# Swaps in a minibinder against a THUMP domain-containing protein

The target is a THUMP domain-containing protein from Nitrososphaerota, possibly a single domain of it.

Target sequence: MNSGRKEKDLSKKLISLDLDEGIRIEHQSQPKKLFINRNACGNFVAQLIDKEKNQNSEINNIQYFSSDVEVLEYVKSRFNKNFSISLY

Starting binder: DPYQRMMAEIYLIMGAAPDVELSPGVKRNLRDLKAALRKVKKLRPKSDREVLEGLERVLGPEKFQEVLRSLQEAKDKLRAKPEYRGAFPQ

Predicted structure:
């Protein structure tokens, strides 16, 4: 298991993410982005934009997670280690 | 669930803002819309109509129309980008 600096950094940002604040995650080589926000219920709202899946009609994929661990697993499954992080 | 839908739209637009050119006025209106939605949520609206009625009450009719125009403008600008074409399915 790679516990790389990016994963630890993302975990830290998720735990400290305030209401309505967001994290923008971009894949470094694919046209794929993930937007993560904390809503009023304290859940994480994750919205995936994946241009390659749009060829057959794929649309915005939205997921709700109750923990930062679930969000980290989602990011690993979709981006592995090939992503950048920014706050908004 | 109409509250959550509009909040998700705002979240996506604000995250995608670097990829489109949104004016400061549009960004301000979206922040105002977000704040108004939070007030309306406390009224436990059961339909899109109740959400919109609550927003008009909170913002007043002129500001209400202004923020809705900004939301639609932002959605249109994102949909014009190939990478966001399917972002707001309607």
């Amino acid at each position: 298991m790679n516990s790389g600096r990016k994963e630890k950094d993302l975990s830290k940002k998720l735990i400290s993410l305030d209401l309505d604040e967001g994290i923008r995650i971009e894949h470094q080589s694919q046209p794929k982005k993930l937007f993560i926000n904390r809503n009023a219920c304290g859940n994480f709202v994750a919205q995936l934009i994946d241009k390659e899946k749009n060829q057959n009609s794929e649309i915005n994929n939205i997921q709700y997670f109750s923990s930062d661990v679930e969000v980290l697993e989602y990011v690993k499954s979709r981006f592995n280690k090939n992503f950048s992080i920014s706050l908004y | 669930d109409p509250y959550q839908r509009m909040m998700a739209e705002i979240y996506l637009i604000m995250g995608a803002a670097p990829d489109v050119e949104l004016s400061p006025g549009v960004k301000r209106n979206l922040r105002d819309l977000k704040a108004a939605l939070r007030k309306v949520k406390k009224l436990r609206p059961k339909s899109d109509r109740e959400v919109l009625e609550g927003l008009e009450r909170v913002l007043g009719p002129e500001k209400f129309q202004e923020v809705l125009r900004s939301l639609q403008e932002a959605k249109d600008k994102l949909r014009a980008k190939p990478e966001y074409r399917g972002a707001f399915p309607q």

Nothing here was tested at the bench: all structures and effects on binding are a model's predictions.

## Y11→V/K34→E/G86→Y

Q: The first parent is the starting binder. Its Y11 hydrogen-bonds to target D20 and Y88 and touches N37, K34 rests on D20, and G86 grazes I59 and N60. Does Y11→V/K34→E/G86→Y improve binding?

A: No, predicted binding is far worse. The binder shifts, V11 loses the hydrogen bonds, E34 hardly reaches D20, and Y86 meets target E58. Losing a ring and putting an acid near D20 may both hurt.

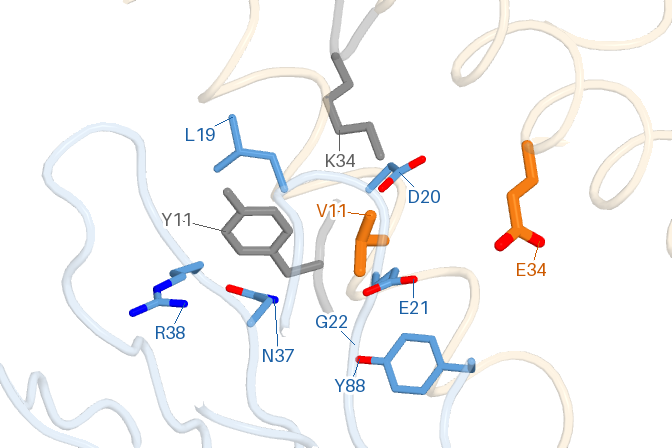
Y11→V/K34→E near target D20, N37 and Y88, with old side chains gray, new ones orange and target residues blue. Only one of the repeated predictions is pictured each time, with dashes for its possible hydrogen bonds; some don't hold up in repeat predictions, and the text doesn't count them.

## A8→T/Y11→F/P18→K

Q: Binder A8 has a backbone hydrogen bond with target Q47, Y11 bonds to D20 and Y88, and P18 brushes R24. With A8→T/Y11→F/P18→K, would binding get stronger?

A: Yes, it is predicted to strengthen, and this mutant becomes the parent. T8 adds packing on Q47. F11 lies against target D20, E21, G22, N37 and Y88, keeping the backbone bond to Y88, so the hydroxyl seems dispensable. K18 rests on R24 despite their like charges. No single swap can be credited.

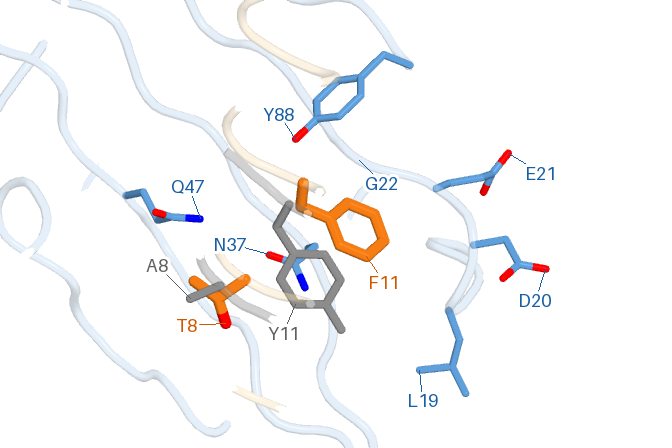
Y11→F/A8→T near target D20, N37, Q47 and Y88.

## L37→M

Q: Binder L37, in the second helix, has no lasting target contact. Does L37→M weaken the interaction?

A: No, the modelled interaction is essentially unaffected, and the parent stays. M37 makes no lasting contact either, which probably explains the tolerance.

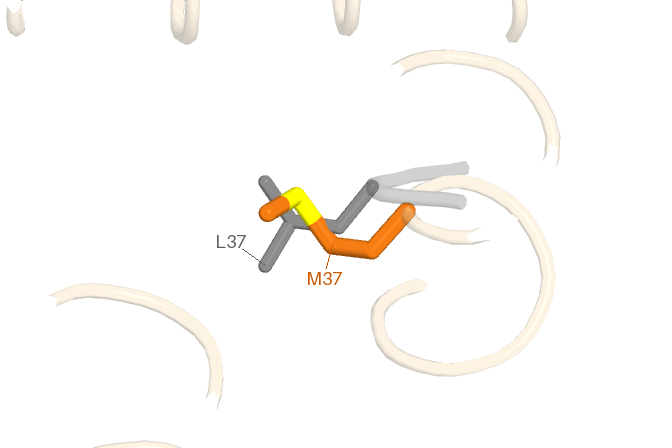
L37→M, with no target residue close enough to draw.

## L12→F

Q: Binder L12 sits against hydrophobic F35 and I49 on the target's strands. Does L12→F improve binding?

A: No, it makes predicted binding worse. F12 keeps both partners and reaches target Q47, but binder T8 loses its hold on Q47. The ring may crowd its neighbor out.

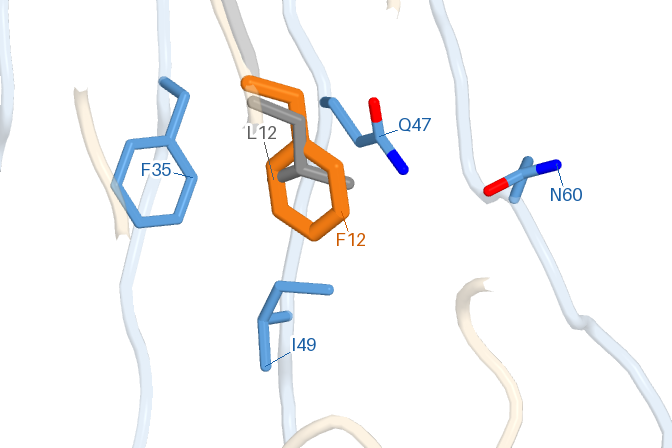
L12→F beside target F35, Q47 and I49.

## A87→V

Q: Binder A87, in a loop, has a backbone hydrogen bond with target N60. If the binder carried A87→V, would binding get stronger?

A: No, computed binding stays about the same. V87 trades that bond for packing on target I49, apparently an even exchange.

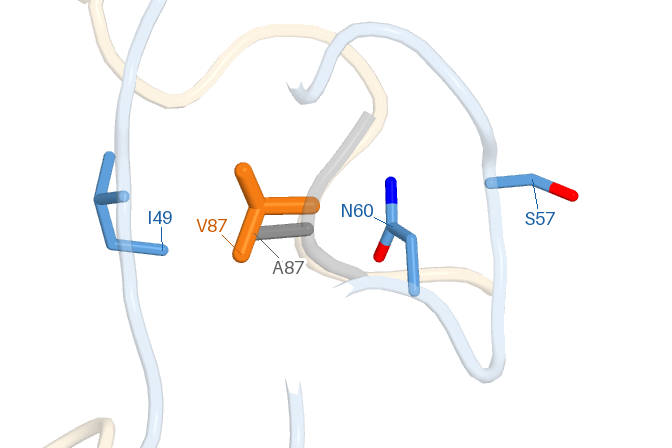
A87→V near target I49, S57 and N60.

## F11→S/K34→R/Y84→K

Q: Binder F11 nestles among target D20, N37 and Y88, K34 bonds to the D20 backbone, and Y84 covers F35 and I49. Does F11→S/K34→R/Y84→K weaken the interaction?

A: Yes, the predicted loss is large. The model cannot place the mutant reliably, so its contacts are unknown. Removing two interface rings at once is a plausible cause.

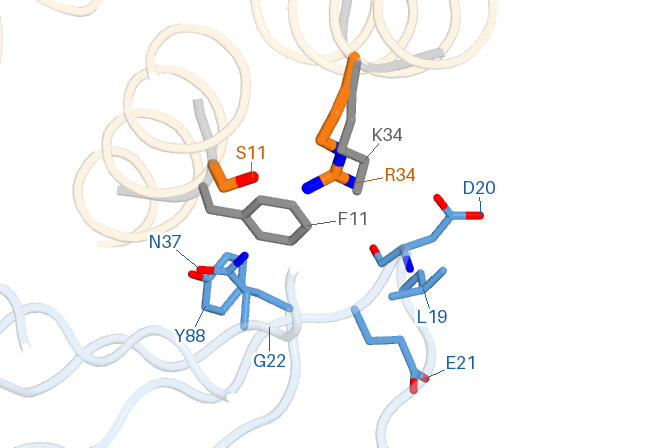
F11→S/K34→R laid onto the parent's pose, near target D20, N37 and Y88.

## G86→Y

Q: Binder G86 only skims target N60. Does G86→Y alone improve binding?

A: No, it is roughly neutral in the model. Y86 leans on target Q55, a polar partner that probably offers a ring little.

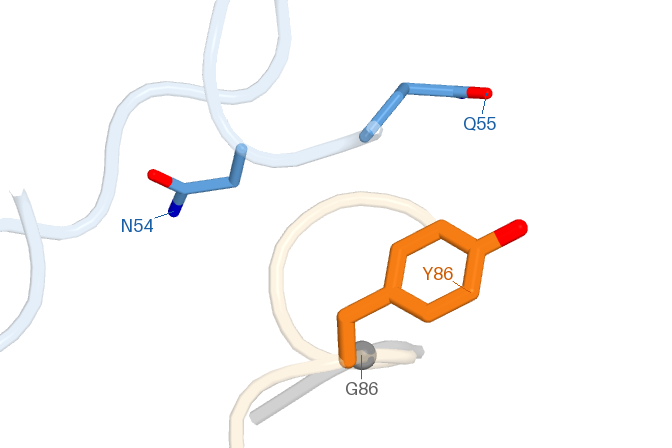
G86→Y beside target N54 and Q55.

## A87→T

Q: The parent still has A87, bonded through the backbone to target N60. With A87→T, would binding get stronger?

A: No, it is expected to stay about the same. T87 lacks that bond and only grazes target I49 and N54. Like valine, it may be too short to add much.

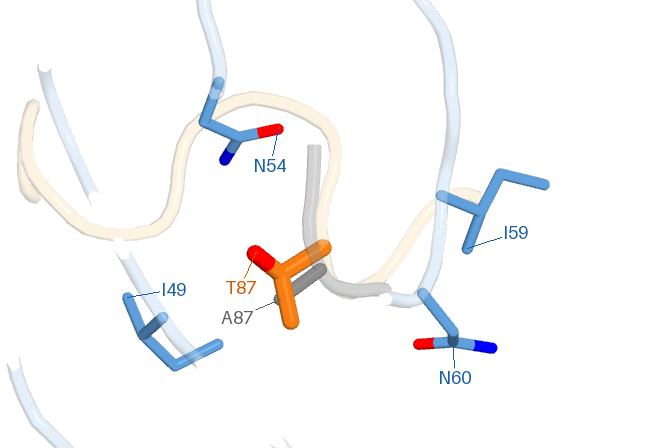
A87→T near target I49, N54, I59 and N60.

## K41→R

Q: Binder K41 rests on target A40. Does K41→R weaken the interaction?

A: No, the prediction hardly moves. R41 keeps the contact, as might be expected of another long, positive side chain.

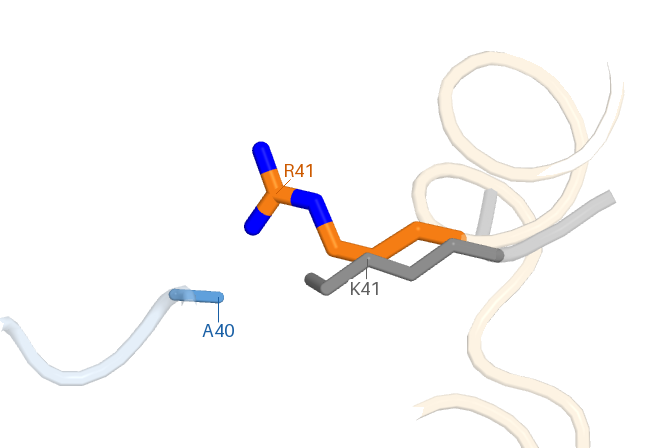
K41→R beside target A40.

## K18→I/K34→R/E83→L

Q: Binder K18 lies on target R24, K34 bonds to the D20 backbone, and E83 forms a salt bridge with K33. Does K18→I/K34→R/E83→L improve binding?

A: No, it is predicted to be roughly neutral. I18 nearly leaves R24, R34 pairs with D20, and L83 settles among target P31, K33, I49 and K51. The salt bridges from binder positions 19 and 83 to K33 disappear, so gains and losses may cancel.

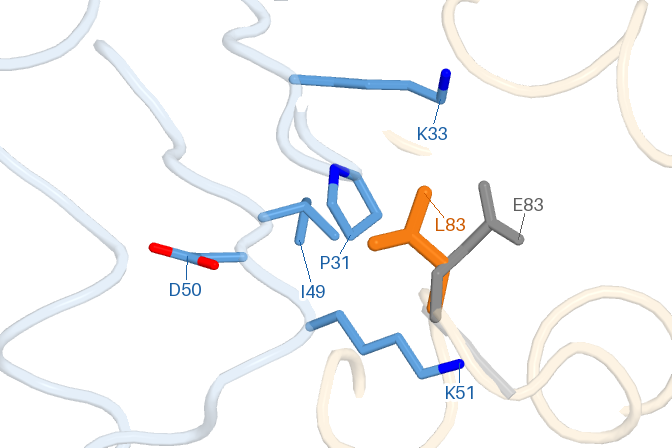
E83→L among target P31, K33, I49 and K51.

## L12→I

Q: Binder L12 touches both F35 and I49 of the target. If the binder carried L12→I, would binding get stronger?

A: No, predicted binding weakens sharply. I12 touches F35 and Q47 but misses I49. Binder T8 loses its bond to Q47, and F11 slips off target D20 and E21. The isomers are equally hydrophobic, so shape probably matters here.

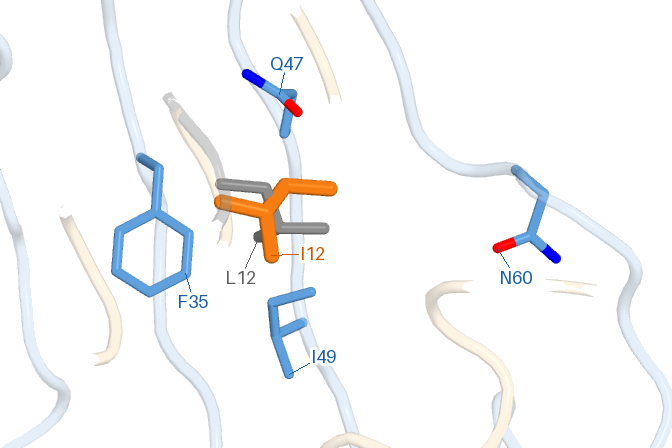
L12→I beside target F35, Q47 and I49.

## T8→S/F11→L/D19→Q

Q: Binder T8 holds target Q47, F11 fills the site by N37 and Y88, and D19 forms salt bridges with R24 and K33. Does T8→S/F11→L/D19→Q weaken the interaction?

A: Yes, it is computed to be far weaker, with no trustworthy bound arrangement. A methyl group, a ring and a charge all vanish from the first helix, and any of them could matter.

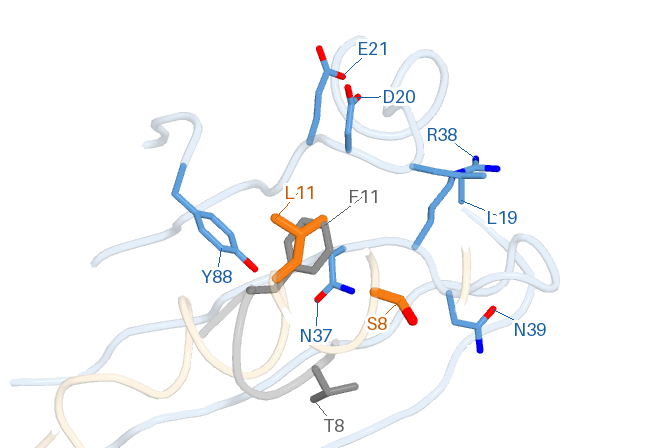
F11→L/T8→S near target D20, N37, N39 and Y88.

## Q4→R/M14→R/G15→F

Q: Binder Q4 brushes target N39 and V45, M14 rests on Y88, and G15 has a backbone hydrogen bond with R24. Does Q4→R/M14→R/G15→F improve binding?

A: No, modelled binding is about level. The binder shifts, R4 meets target Y64, and R14 bonds to the D20 backbone. F15 lies against target E21, G22, F35, N37 and Y88, while binder F11 leaves D20, E21 and G22. One ring seems to take over from the other.

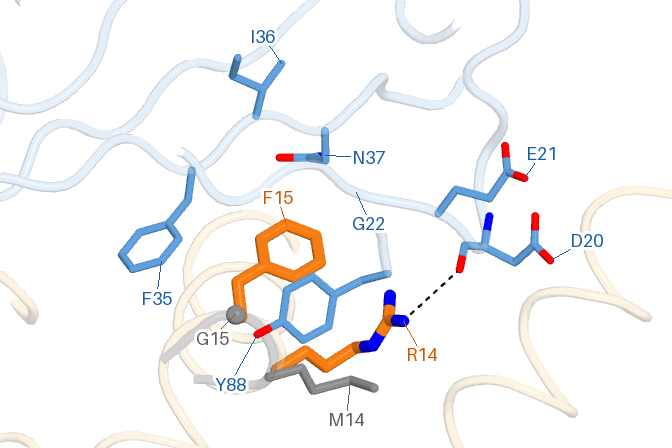
G15→F/M14→R near target D20, G22, F35, N37 and Y88.

## K41→E/E83→D/Y84→W

Q: Binder K41 touches target A40, E83 pairs with K33, and Y84 covers F35 and I49. With K41→E/E83→D/Y84→W, would binding get stronger?

A: No, it is predicted to weaken instead. D83 and W84 keep the old partners, but E41 hardly reaches A40 and binder D19 loses its bridge to K33. The charge reversal may be costly, though it is not tested alone.

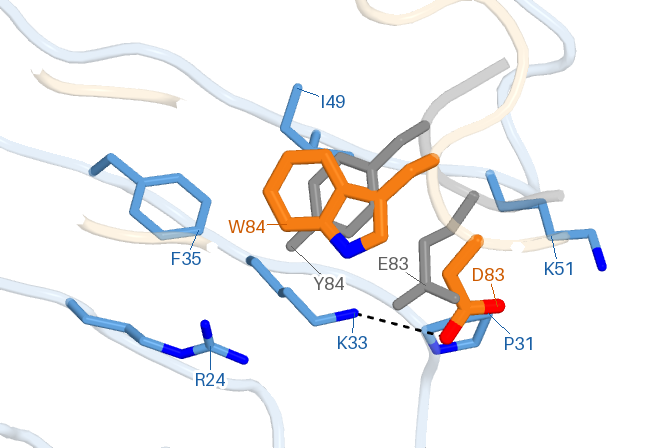
Y84→W/E83→D near target K33, F35 and I49.

## A87→F

Q: Binder A87 offers target N60 a backbone hydrogen bond. Does A87→F weaken the interaction?

A: No, the predicted interaction tightens, and this mutant becomes the parent. F87 packs against target I49, N54 and N61, probably covering surface that valine and threonine cannot span. The binder shifts too: Q4 bonds to target Y64 and A16 meets F35, while F11 leaves D20 and G22 and K34 loses its bond to D20.

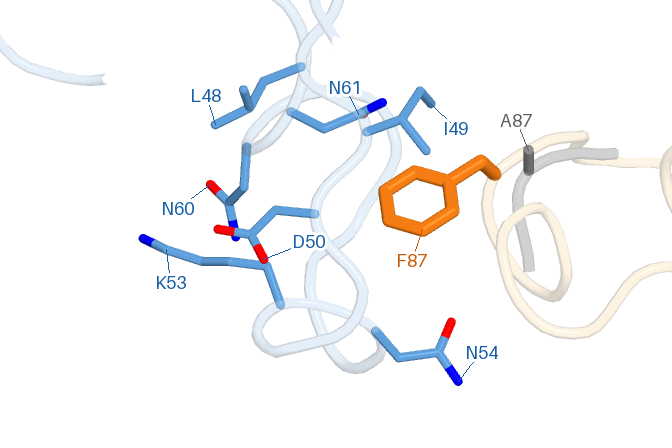
A87→F among target I49, N54, N60 and N61.

## K18→Q/D48→K/R85→M

Q: In this parent, K18 lies on target R24 and forms a salt bridge with E26, D48 skims N39 and A40, and R85 grazes N54. Does K18→Q/D48→K/R85→M improve binding?

A: No, predicted binding is much worse. Q18 keeps R24 but loses the bridge, and neither K48 nor M85 holds a contact. Binder Q4 leaves target Y64, and F11 stops packing on Y88. The lost charge pair may contribute, but the swaps cannot be separated.

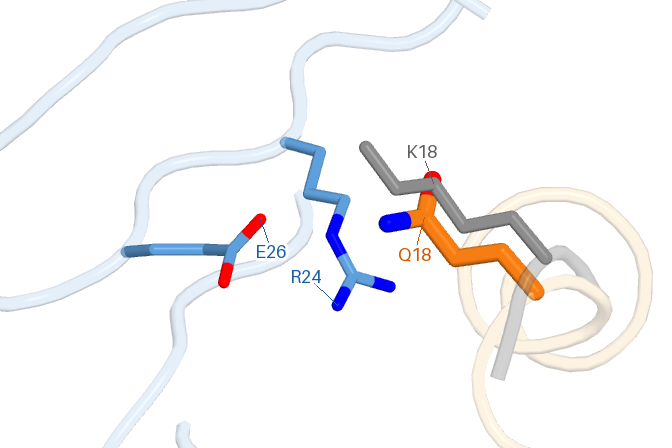
K18→Q beside target R24 and E26.

## S47→T

Q: Binder S47, in a loop, only brushes target A40. If the binder carried S47→T, would binding get stronger?

A: No, computed binding weakens. T47 has no lasting contact. Elsewhere, binder Q4 and A16 lose target Y64 and F35, while F11 regains D20 and G22. The local contacts do not explain this.

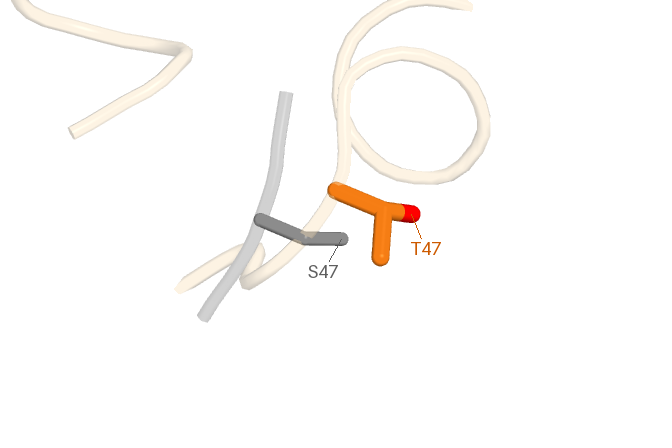
S47→T with the parent laid onto the mutant's pose and no target residue close enough to draw.

## L12→F alongside F87

Q: With F87 in place, binder L12 still sits on target F35 and I49. Does L12→F weaken this interaction?

A: Yes, the model predicts a large loss. F12 again reaches target Q47, and binder T8 stops packing there. Binder P89 also leaves target E58. Competition with T8 fits both phenylalanine mutants and the isoleucine one.

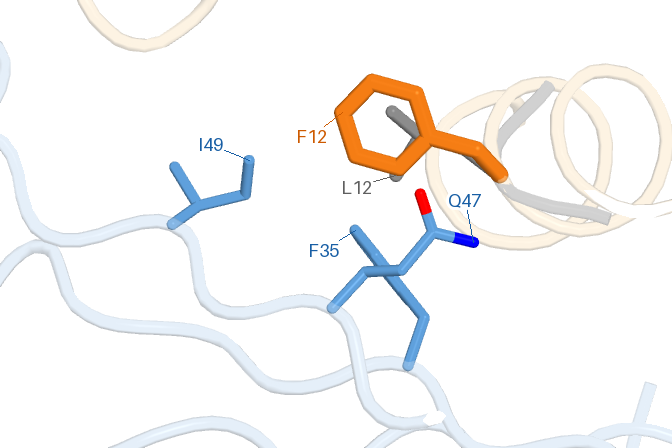
L12→F near target F35, Q47 and I49.

## M14→R

Q: Binder M14 rests on target Y88. Does M14→R alone improve binding?

A: No, it makes predicted binding far worse. R14 still touches Y88 and bonds to the backbones of target D20 and Y88, but binder Q4 loses Y64 and T8 stops packing on Q47. The new bonds may pull the helix out of place. The earlier, neutral mutant with R14 had another parent and other swaps, which could have masked a cost.

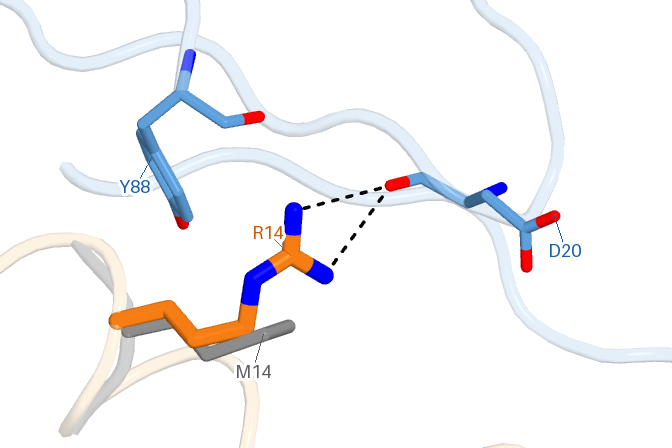
M14→R beside target D20 and Y88.

## What this target wants

The best design carries A8→T/Y11→F/P18→K/A87→F. It is predicted to bind far better than the starting binder, with a confidently modelled interface.

Final binder: DPYQRMMTEIFLIMGAAKDVELSPGVKRNLRDLKAALRKVKKLRPKSDREVLEGLERVLGPEKFQEVLRSLQEAKDKLRAKPEYRGFFPQ

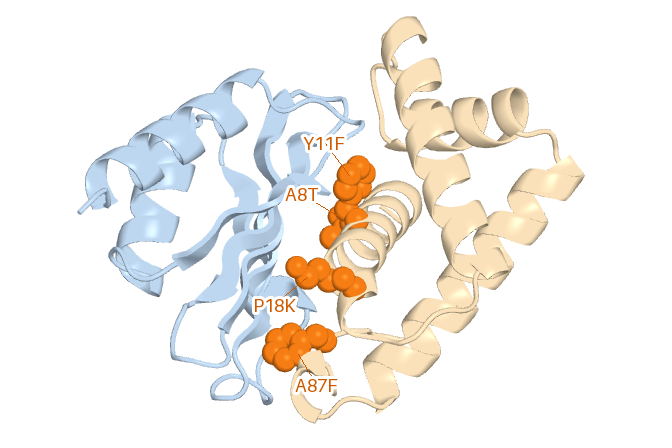
The final complex, with the target pale blue, the binder pale orange and side chains that differ from the start as orange spheres.

The predictions favor a first helix that fits closely against the target's strands. Binder position 12 prefers leucine on target F35 and I49, leaving Q47 to T8. Position 11 appears to need a ring by target N37 and Y88, although every non-aromatic replacement came with other swaps. Methionine suits position 14 against Y88.

Polar contacts border this core: binder Q4 with target Y64, K18 with E26, D19 with R24, K41 with D20, and E83 with K33. In the binder's last loop, the predictions favor keeping a ring at 84 and adding phenylalanine at 87, both against target I49.

They disfavor isoleucine or phenylalanine at binder position 12, arginine alone at 14, threonine at 47 and, less certainly, acids at 34 or 41. Extra contacts seem to offer little when they displace those a neighbor already makes.